The target was lipolytic protein of the G-D-S-L family, from Acholeplasmataceae.

Target sequence: MKKIVFMGDSITAGFKQLNQYPNVINIGVGGYKTTELIPLVKELRLHQPEVVFLMIGINDFLCNLRYFPHGYTIPFHKTYDALVEMISVNLPRTKVYLTSILPMNGRPEGLLVKENVKTYNKEIEIINKFIKDKSKTYKATYLDLYNVVLKDGLLNEDYTIDGIHLSEQGYEVYLNFLKESTEGLFI

Starting binder sequence: NKYKKYYKELKKVMKKISKNIDDYSEEFQDDFIDFAAIALYFKIHLQGDDEKDKEEAKKQLKELAKIVSDIVKKHPEFKSYFKEAIKMFKSAN

Folding the sequences together gives this model.
Amino acid sequence: MKKIVFMGDSITAGFKQLNQYPNVINIGVGGYKTTELIPLVKELRLHQPEVVFLMIGINDFLCNLRYFPHGYTIPFHKTYDALVEMISVNLPRTKVYLTSILPMNGRPEGLLVKENVKTYNKEIEIINKFIKDKSKTYKATYLDLYNVVLKDGLLNEDYTIDGIHLSEQGYEVYLNFLKESTEGLFI
Amino acid sequence: NKYKKYYKELKKVMKKISKNIDDYSEEFQDDFIDFAAIALYFKIHLQGDDEKDKEEAKKQLKELAKIVSDIVKKHPEFKSYFKEAIKMFKSAN
């Protein structure tokens, strides 16, 4: 059985269905952005993984939305590229999967109302094209979970508890997607 | 532009060491990961144009010079890998 590590934020940390697999280690941390994952590569290396799954960027995106009118944005493209390069140089024989950022669904009020979220999801699609291009740069495999969980321009309401985080059904879809997309990694 | 050439050299060092990183001592692997992290923070900031990015990039070059000096003292067998980076740090400050 190959040793697998999942790296990311709260969406990764909440993936409790992975606990059924003794060869899978989940090092997701709630609230984390790309820059906070760079030092976590030390922990990643200590596990000596054969396979790494990375999903990160929604907190970078949300931080940018909150601060854009009043300050300089943290450039996700720069920090994501640096993170994947960090993994590549420190774990050169590890198979890397780069998973898309997921779409969001709306909230009752504020920045994340449905009309705004549909627009933000189009921006996330552009970001996911960048992530896919980085998978080619670093000889990783891109996983398009975004389109699997998308419904009518939004994160499928059945797959989310709050418009960002996945429901139990959302994680079941995620796990089934992984089984279909990665041959023999998840028995 | 000048910093872009500096990062190009740091990238060469990282690629050379990366090829066999799993075969090196655990202590060197730890030291290399610290070097790589600061080099990549330098990459992030050299791509920016504002004064904060310039200040961070200067800080990171100073940190890199210190880390490389410590690595070469601790692991003299890797001195040749860092030879050009050391020259670069001297000319920067």
């Amino acid at each position: 059985m190959k040793k697998i590590v999942f790296m990311g934020d709260s969406i990764t940390a909440g993936f409790k269905q992975l606990n059924q697999y003794p060869n899978v280690i989940n090092i997701g941390v709630g609230g984390y952005k790309t820059t906070e994952l760079i030092p976590l590569v030390k922990e990643l290396r200590l596990h000596q993984p054969e396979v790494v799954f990375l999903m990160i960027g929604i907190n970078d995106f949300l931080c940018n939305l909150r601060y854009f009118p009043h300050g300089y944005t943290i450039p996700f493209h720069k920090t994501y590229d640096a993170l994947v390069e960090m993994i590549s140089v420190n774990l050169p024989r590890t198979k890397v999967y780069l998973t898309s950022i997921l779409p969001m669904n709306g909230r009752p009020e504020g920045l994340l109302v449905k009309e705004n979220v549909k627009t933000y999801n189009k921006e996330i699609e552009i970001i996911n094209k960048f992530i896919k291009d980085k998978s080619k740069t670093y000889k990783a495999t891109y996983l398009d979970l975004y389109n699997v969980v998308l419904k009518d321009g939004l994160l499928n309401e059945d797959y989310t508890i709050d418009g960002i985080h996945l429901s139990e059904q959302g994680y079941e879809v995620y796990l089934n997607f992984l089984k279909e997309s990665t041959e023999g990694l998840f028995i | 532009n000048k910093y872009k050439k500096y990062y190009k050299e740091l990238k060469k060092v990282m690629k050379k060491i990366s090829k066999n990183i799993d075969d090196y001592s655990e202590e060197f692997q730890d030291d290399f990961i610290d070097f790589a992290a600061i080099a990549l923070y330098f990459k992030i900031h050299l791509q920016g144009d504002d004064e904060k990015d310039k200040e961070e990039a200067k800080k990171q070059l100073k940190e890199l010079a210190k880390i490389v000096s410590d690595i070469v003292k601790k692991h003299p067998e890797f001195k040749s890998y860092f030879k050009e980076a050391i020259k670069m740090f001297k000319s920067a400050n």

All structures and mutation effects here were computed predictions, not measurements.

## Variant 1: four mutations in helix 2

Together, p.Glu26Leu, p.Ile33Arg, p.Asp34Asn and p.Lys43Tyr made predicted affinity fall sharply, and the starting design remained the incumbent. In that design, binder Ile33 rested against target Lys42, Met86 and Asn90, while binder Glu26 had no lasting partner. Salt bridges joined binder Asp34 to target Lys42, and binder Lys43 to target Asp81 and Glu85.

The variant could not be placed reliably on the target. Removing both bridging charges and putting arginine beside a target lysine plausibly hurt, but no single mutation could be blamed.

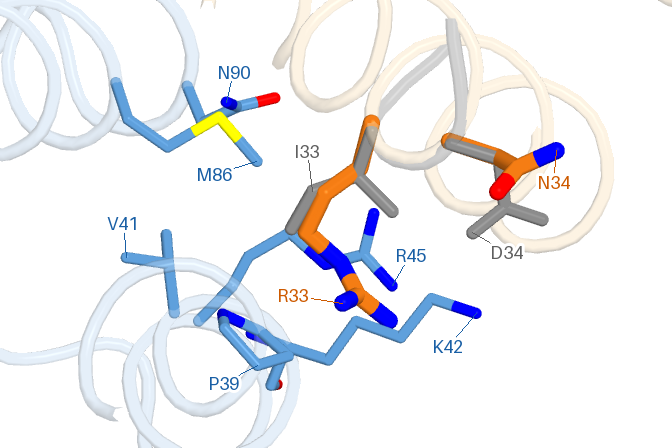
Mutations p.Ile33Arg and p.Asp34Asn overlaid on the earlier design's pose, with old side chains gray, new ones orange, and target residues, including Lys42, Met86 and Asn90, blue. In every panel, a dashed line is a polar contact in that particular model; the text counts only contacts that most of the models share.

## Variant 2: histidine at 33

With p.Ile33His, predicted affinity rose, giving a new incumbent. Histidine kept isoleucine's contacts with target Lys42, Met86 and Asn90, reached Val41, and hydrogen-bonded to the Lys42 backbone. Nearby, binder Phe32 gained contact with target Val89. This partly polar patch seemed to suit a side chain that could hydrogen-bond as well as pack.

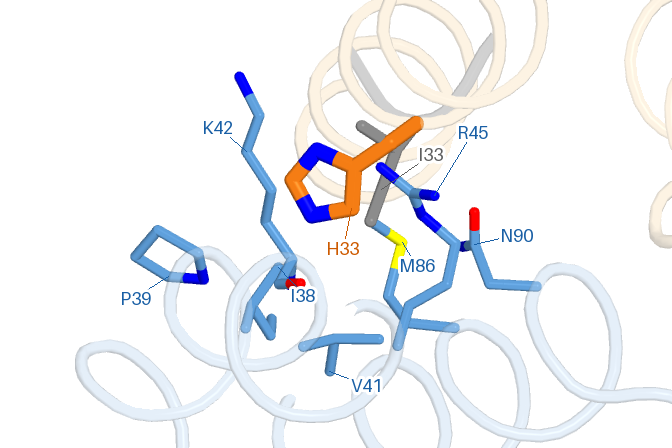
Mutation p.Ile33His with target Val41, Lys42, Met86 and Asn90.

## Variant 3: glutamine at 37

The helix 2 mutation p.Ala37Gln raised predicted affinity and was carried forward. Alanine had touched only target Met86, whereas the longer glutamine spanned Pro39 and Met86. The wider coverage probably outweighed the loss of a hydrogen bond from binder Tyr41 to the backbone of target Thr35.

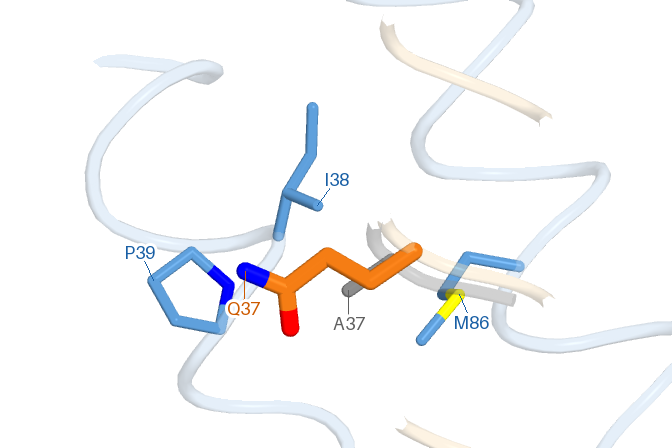
Mutation p.Ala37Gln with target Ile38, Pro39 and Met86.

## Variant 4: threonine at 33

After p.His33Thr, predicted affinity rose, and threonine replaced histidine in the incumbent. It gave up target Val41, Met86 and the backbone bond to Lys42, but lay against Lys42 and Asn90 and hydrogen-bonded to Arg45 and Asn90. Binder Asp34 also regained its salt bridge to target Lys42. A compact side chain bearing a hydroxyl apparently fitted this polar cluster better than the ring had.

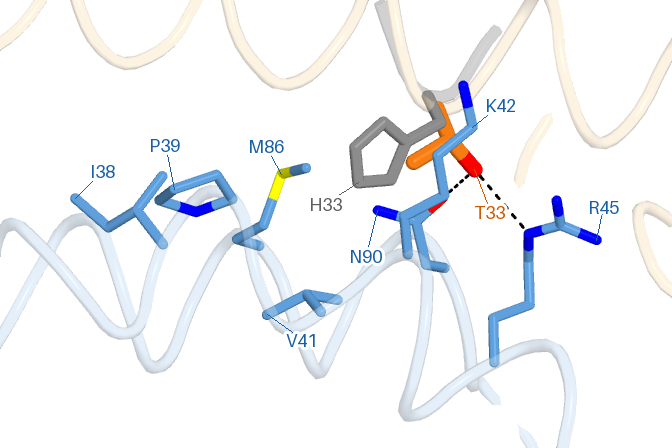
Mutation p.His33Thr with target Lys42, Arg45, Met86 and Asn90.

## Variant 5: glutamate at 50

The loop mutation p.Asp50Glu left predicted affinity essentially unchanged and was not kept. Neither acid made a persistent contact with the target, so the extra methylene presumably had nothing to act on.

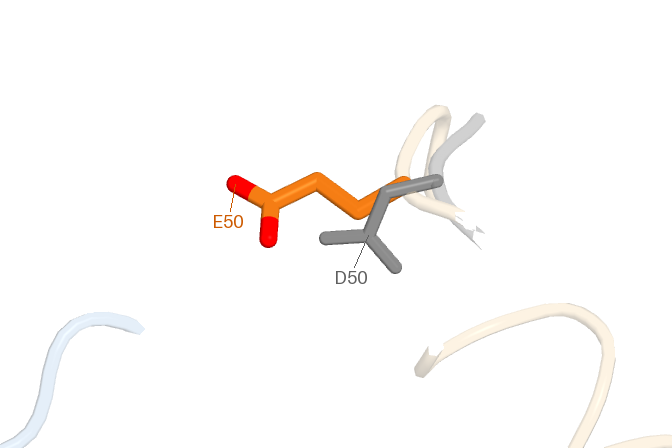
Mutation p.Asp50Glu, with no target residue near enough to draw.

## Variant 6: glutamine at 26

With p.Glu26Gln, predicted affinity held about level, and the incumbent stood. This helix 2 glutamate had no regular partner, and glutamine only grazed target Leu46, suggesting a peripheral position where charge mattered little. A new contact between binder Ile44 and target Ile74 brought no evident benefit.

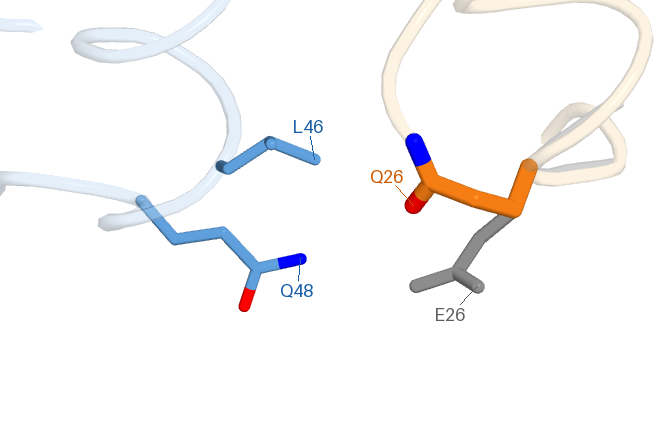
Mutation p.Glu26Gln with target Leu46 and Gln48.

## Variant 7: asparagine at 32

Introducing p.Phe32Asn in helix 2 lowered predicted affinity, so phenylalanine stayed. Its ring had leaned on target Val89, while asparagine merely brushed Asn90. The small polar amide probably could not replace that hydrophobic contact.

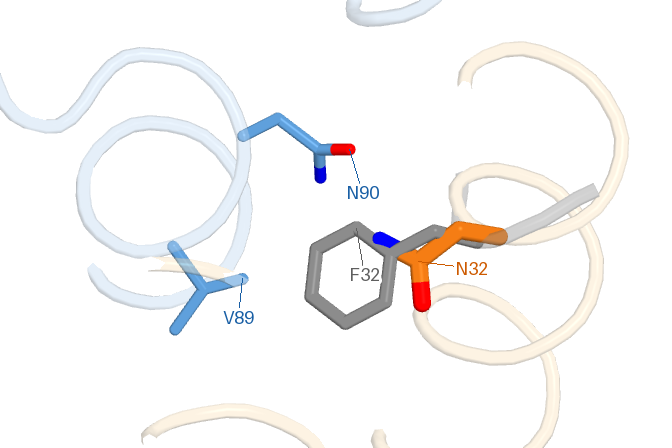
Mutation p.Phe32Asn with target Val89 and Asn90.

## Variant 8: tryptophan at 48

The loop mutation p.Gly48Trp made no appreciable difference to predicted affinity and was dropped. Glycine had scarcely reached target Lys78. Tryptophan lay against target Pro75 and Lys78, and binder Ile44 also picked up that lysine. The contacts did not explain why the added packing earned nothing.

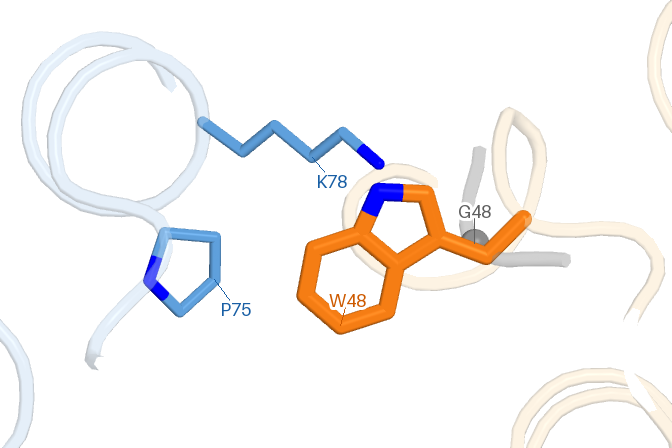
Mutation p.Gly48Trp with target Pro75 and Lys78.

## Variant 9: glycine at 32

With p.Phe32Gly, predicted affinity fell, leaving the incumbent in place. The contact with target Val89 vanished and nothing replaced it. Glycine can also destabilize a helix, but loss of the ring was the simplest explanation shared with the asparagine variant.

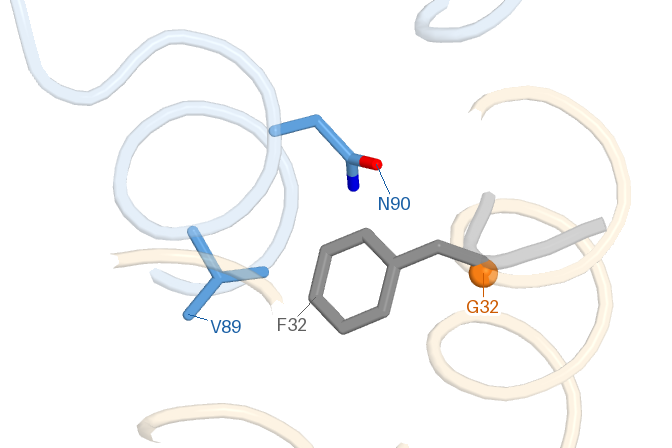
Mutation p.Phe32Gly with target Val89 and Asn90.

## Variant 10: serine at 37

The mutation p.Gln37Ser caused a steep fall in predicted affinity, and glutamine was retained. Serine still met target Met86 but no longer reached Pro39. Binder Tyr41 recovered its bond to the target Thr35 backbone, and binder Ile44 gained target Ile74, yet these did not compensate. As with alanine, a short side chain seemed to cover too little of the patch, although the contacts alone did not account for so large a fall.

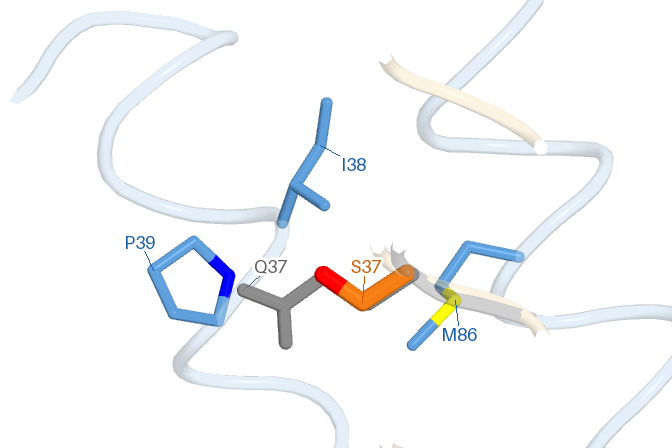
Mutation p.Gln37Ser with target Ile38, Pro39 and Met86.

## Variant 11: glutamate at 30

Following p.Asp30Glu in helix 2, predicted affinity stayed much the same, and the incumbent kept aspartate. That residue formed salt bridges with target Lys42 and Arg45, whereas glutamate made only glancing contact with Arg45. The contacts left the absence of a penalty unexplained; these bridges may have contributed little.

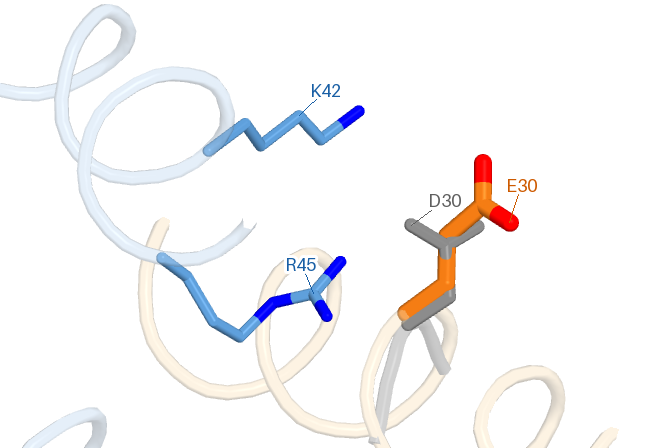
Mutation p.Asp30Glu with target Lys42 and Arg45.

## Variant 12: positions 11, 36, 41 and 91

Combining p.Lys11Gln, p.Ala36Thr, p.Tyr41Phe and p.Ser91Glu raised predicted affinity, and all four entered the incumbent. In helix 1, binder Gln11 hydrogen-bonded to target Glu85, which lysine had hardly reached. In helix 2, binder Ala36 had skimmed target Met86, Val89 and Asn90; threonine settled against Val89 and hydrogen-bonded to Asn90, a pairing suited to its methyl and hydroxyl groups.

Binder Phe41 covered target Thr35, Ile38 and Pro39, where tyrosine had met only Ile38. Position 91, in binder helix 4, had no stable contact either way. Elsewhere, binder Phe32 shifted from target Val89 to Asn90, and binder Ile44 gained target Ile74. The new bonds and broader packing may all have helped, but their contributions were not separated.

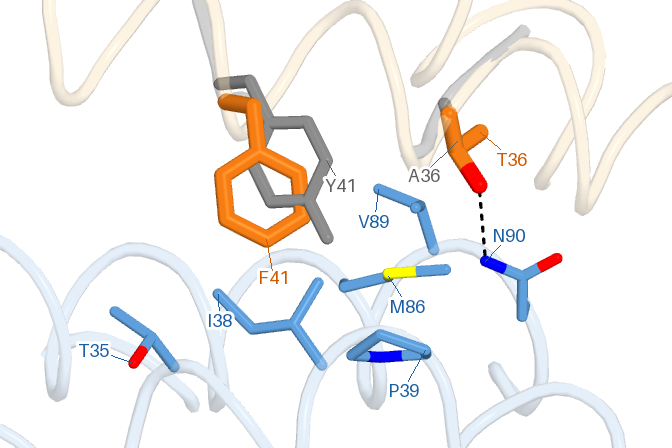
Mutations p.Tyr41Phe and p.Ala36Thr with target Thr35, Ile38, Pro39, Met86, Val89 and Asn90.

## Variant 13: positions 21, 40, 44 and 50

When p.Ile21Val, p.Leu40Gly, p.Ile44Met and p.Asp50Glu were made together, predicted affinity fell, and none was kept. In helix 2, binder Leu40 had sat against target Ala82, Glu85 and Met86; glycine left only a faint contact with Ala82. Binder Val21 in helix 1 still met target Pro92, and binder Met44 added target Ile38 to Ile74, Thr79 and Ala82. Binder position 50 remained unengaged.

Binder Tyr7, Lys43 and His45 gained packing with target Glu85, Ala82 and Ile74, respectively, while binder Phe32 lost target Asn90. Removing the central leucine was the likeliest cause of the fall, though it was never tested alone.

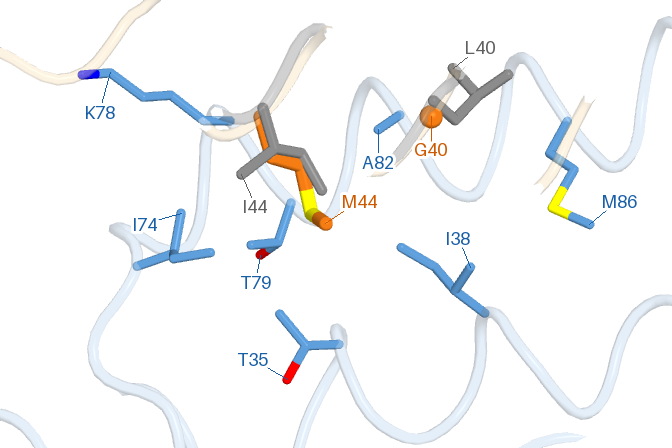
Mutations p.Ile44Met and p.Leu40Gly with target Ile38, Ile74, Thr79, Ala82 and Met86.

## Variant 14: asparagine at 36

The mutation p.Thr36Asn left predicted affinity roughly where it was, so threonine remained. Asparagine preserved the contact with target Val89 and the hydrogen bond to Asn90, and added packing against Met86 and Asn90. Binder Phe32 meanwhile lost target Asn90. Either small polar residue appeared able to serve here.

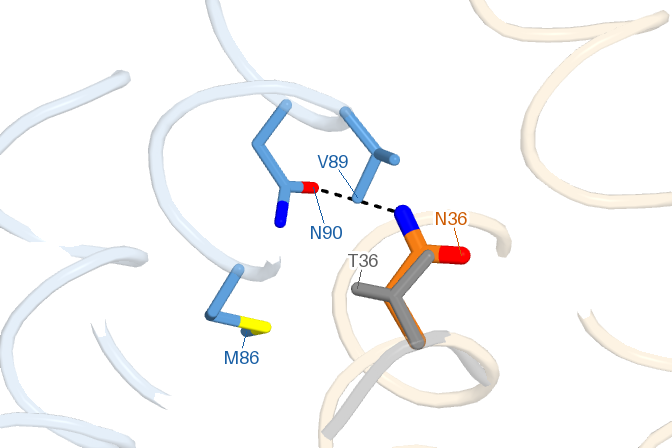
Mutation p.Thr36Asn with target Met86, Val89 and Asn90.

## Variant 15: positions 33, 37, 48 and 92

The set p.Thr33Ser, p.Gln37Val, p.Gly48Ser and p.Ala92Val lowered predicted affinity and was discarded. Binder Ser33 kept the hydrogen bond to target Asn90 but lost the one to Arg45, along with threonine's packing. Binder Val37 touched target Pro39 but not Met86. In the loop, binder Ser48 lost glycine's marginal contact with target Lys78, and binder position 92 in helix 4 stayed unengaged.

Binder Gln29 gained contact with target Arg45, while binder Asp30 lost its bridge to target Lys42 and binder Phe32 lost target Asn90. Thinner contacts at 33 and 37 were plausible causes, but neither mutation was isolated.

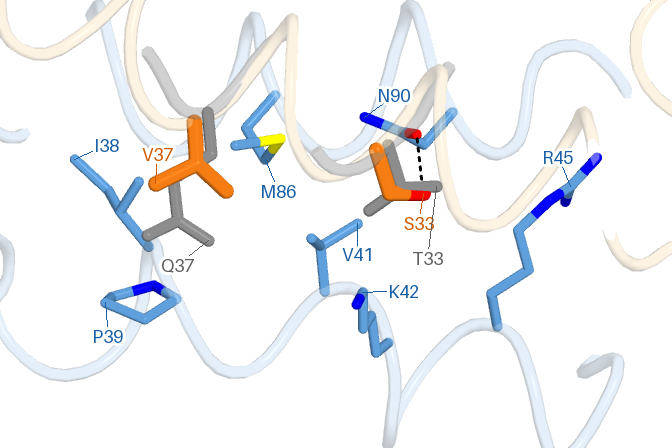
Mutations p.Thr33Ser and p.Gln37Val with target Pro39, Lys42, Arg45, Met86 and Asn90.

## The final design

Variant 12 was the best overall, with a confidently modelled interface and predicted affinity far above that of the start. It carried p.Lys11Gln, p.Ile33Thr, p.Ala36Thr, p.Ala37Gln, p.Tyr41Phe and p.Ser91Glu.

Final binder sequence: NKYKKYYKELQKVMKKISKNIDDYSEEFQDDFTDFTQIALFFKIHLQGDDEKDKEEAKKQLKELAKIVSDIVKKHPEFKSYFKEAIKMFKEAN

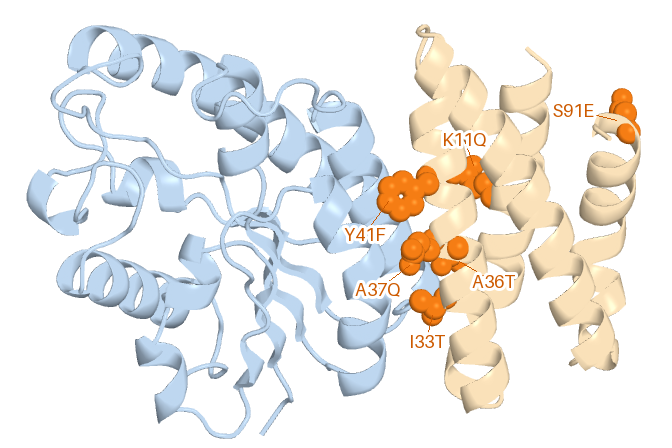
The whole final complex, with the target pale blue, the binder pale orange, and side chains differing from the start as orange spheres.

## What the predictions favored

Binder helix 2 carried most of the interface, and the clearest preferences lay there. The predictions favored threonine at 33, combining packing with hydrogen bonds to target Arg45 and Asn90; glutamine at 37, spanning target Pro39 and Met86; and phenylalanine at 32, beside target Val89 and Asn90. Combined mutations gave weaker support to a small polar residue at 36 and hydrophobic ones at 40 and 41.

Other contacts in the final model were not tested individually. Binder Ile44 packed against target Ile74, Thr79 and Ala82, and binder Gln47 met target Lys78. Binder Asp34 paired with target Lys42, and binder Lys43 with target Asp81 and Glu85. From binder helix 1, Tyr7 and Gln11 hydrogen-bonded to target Glu85, Met14 and Ser18 met target Val89, Ile21 met target Pro92, and Asp22 and Asp23 bridged to target Arg93.

The predictions argued against shrinking binder positions 32 or 37 and, less directly, against glycine at 40 or arginine at 33 combined with loss of the charges at 34 and 43. Single changes at 26, 30, 48 and 50 offered no gain. Overall, they favored close packing and matched hydrogen bonds along the middle of helix 2 over added bulk at its edge.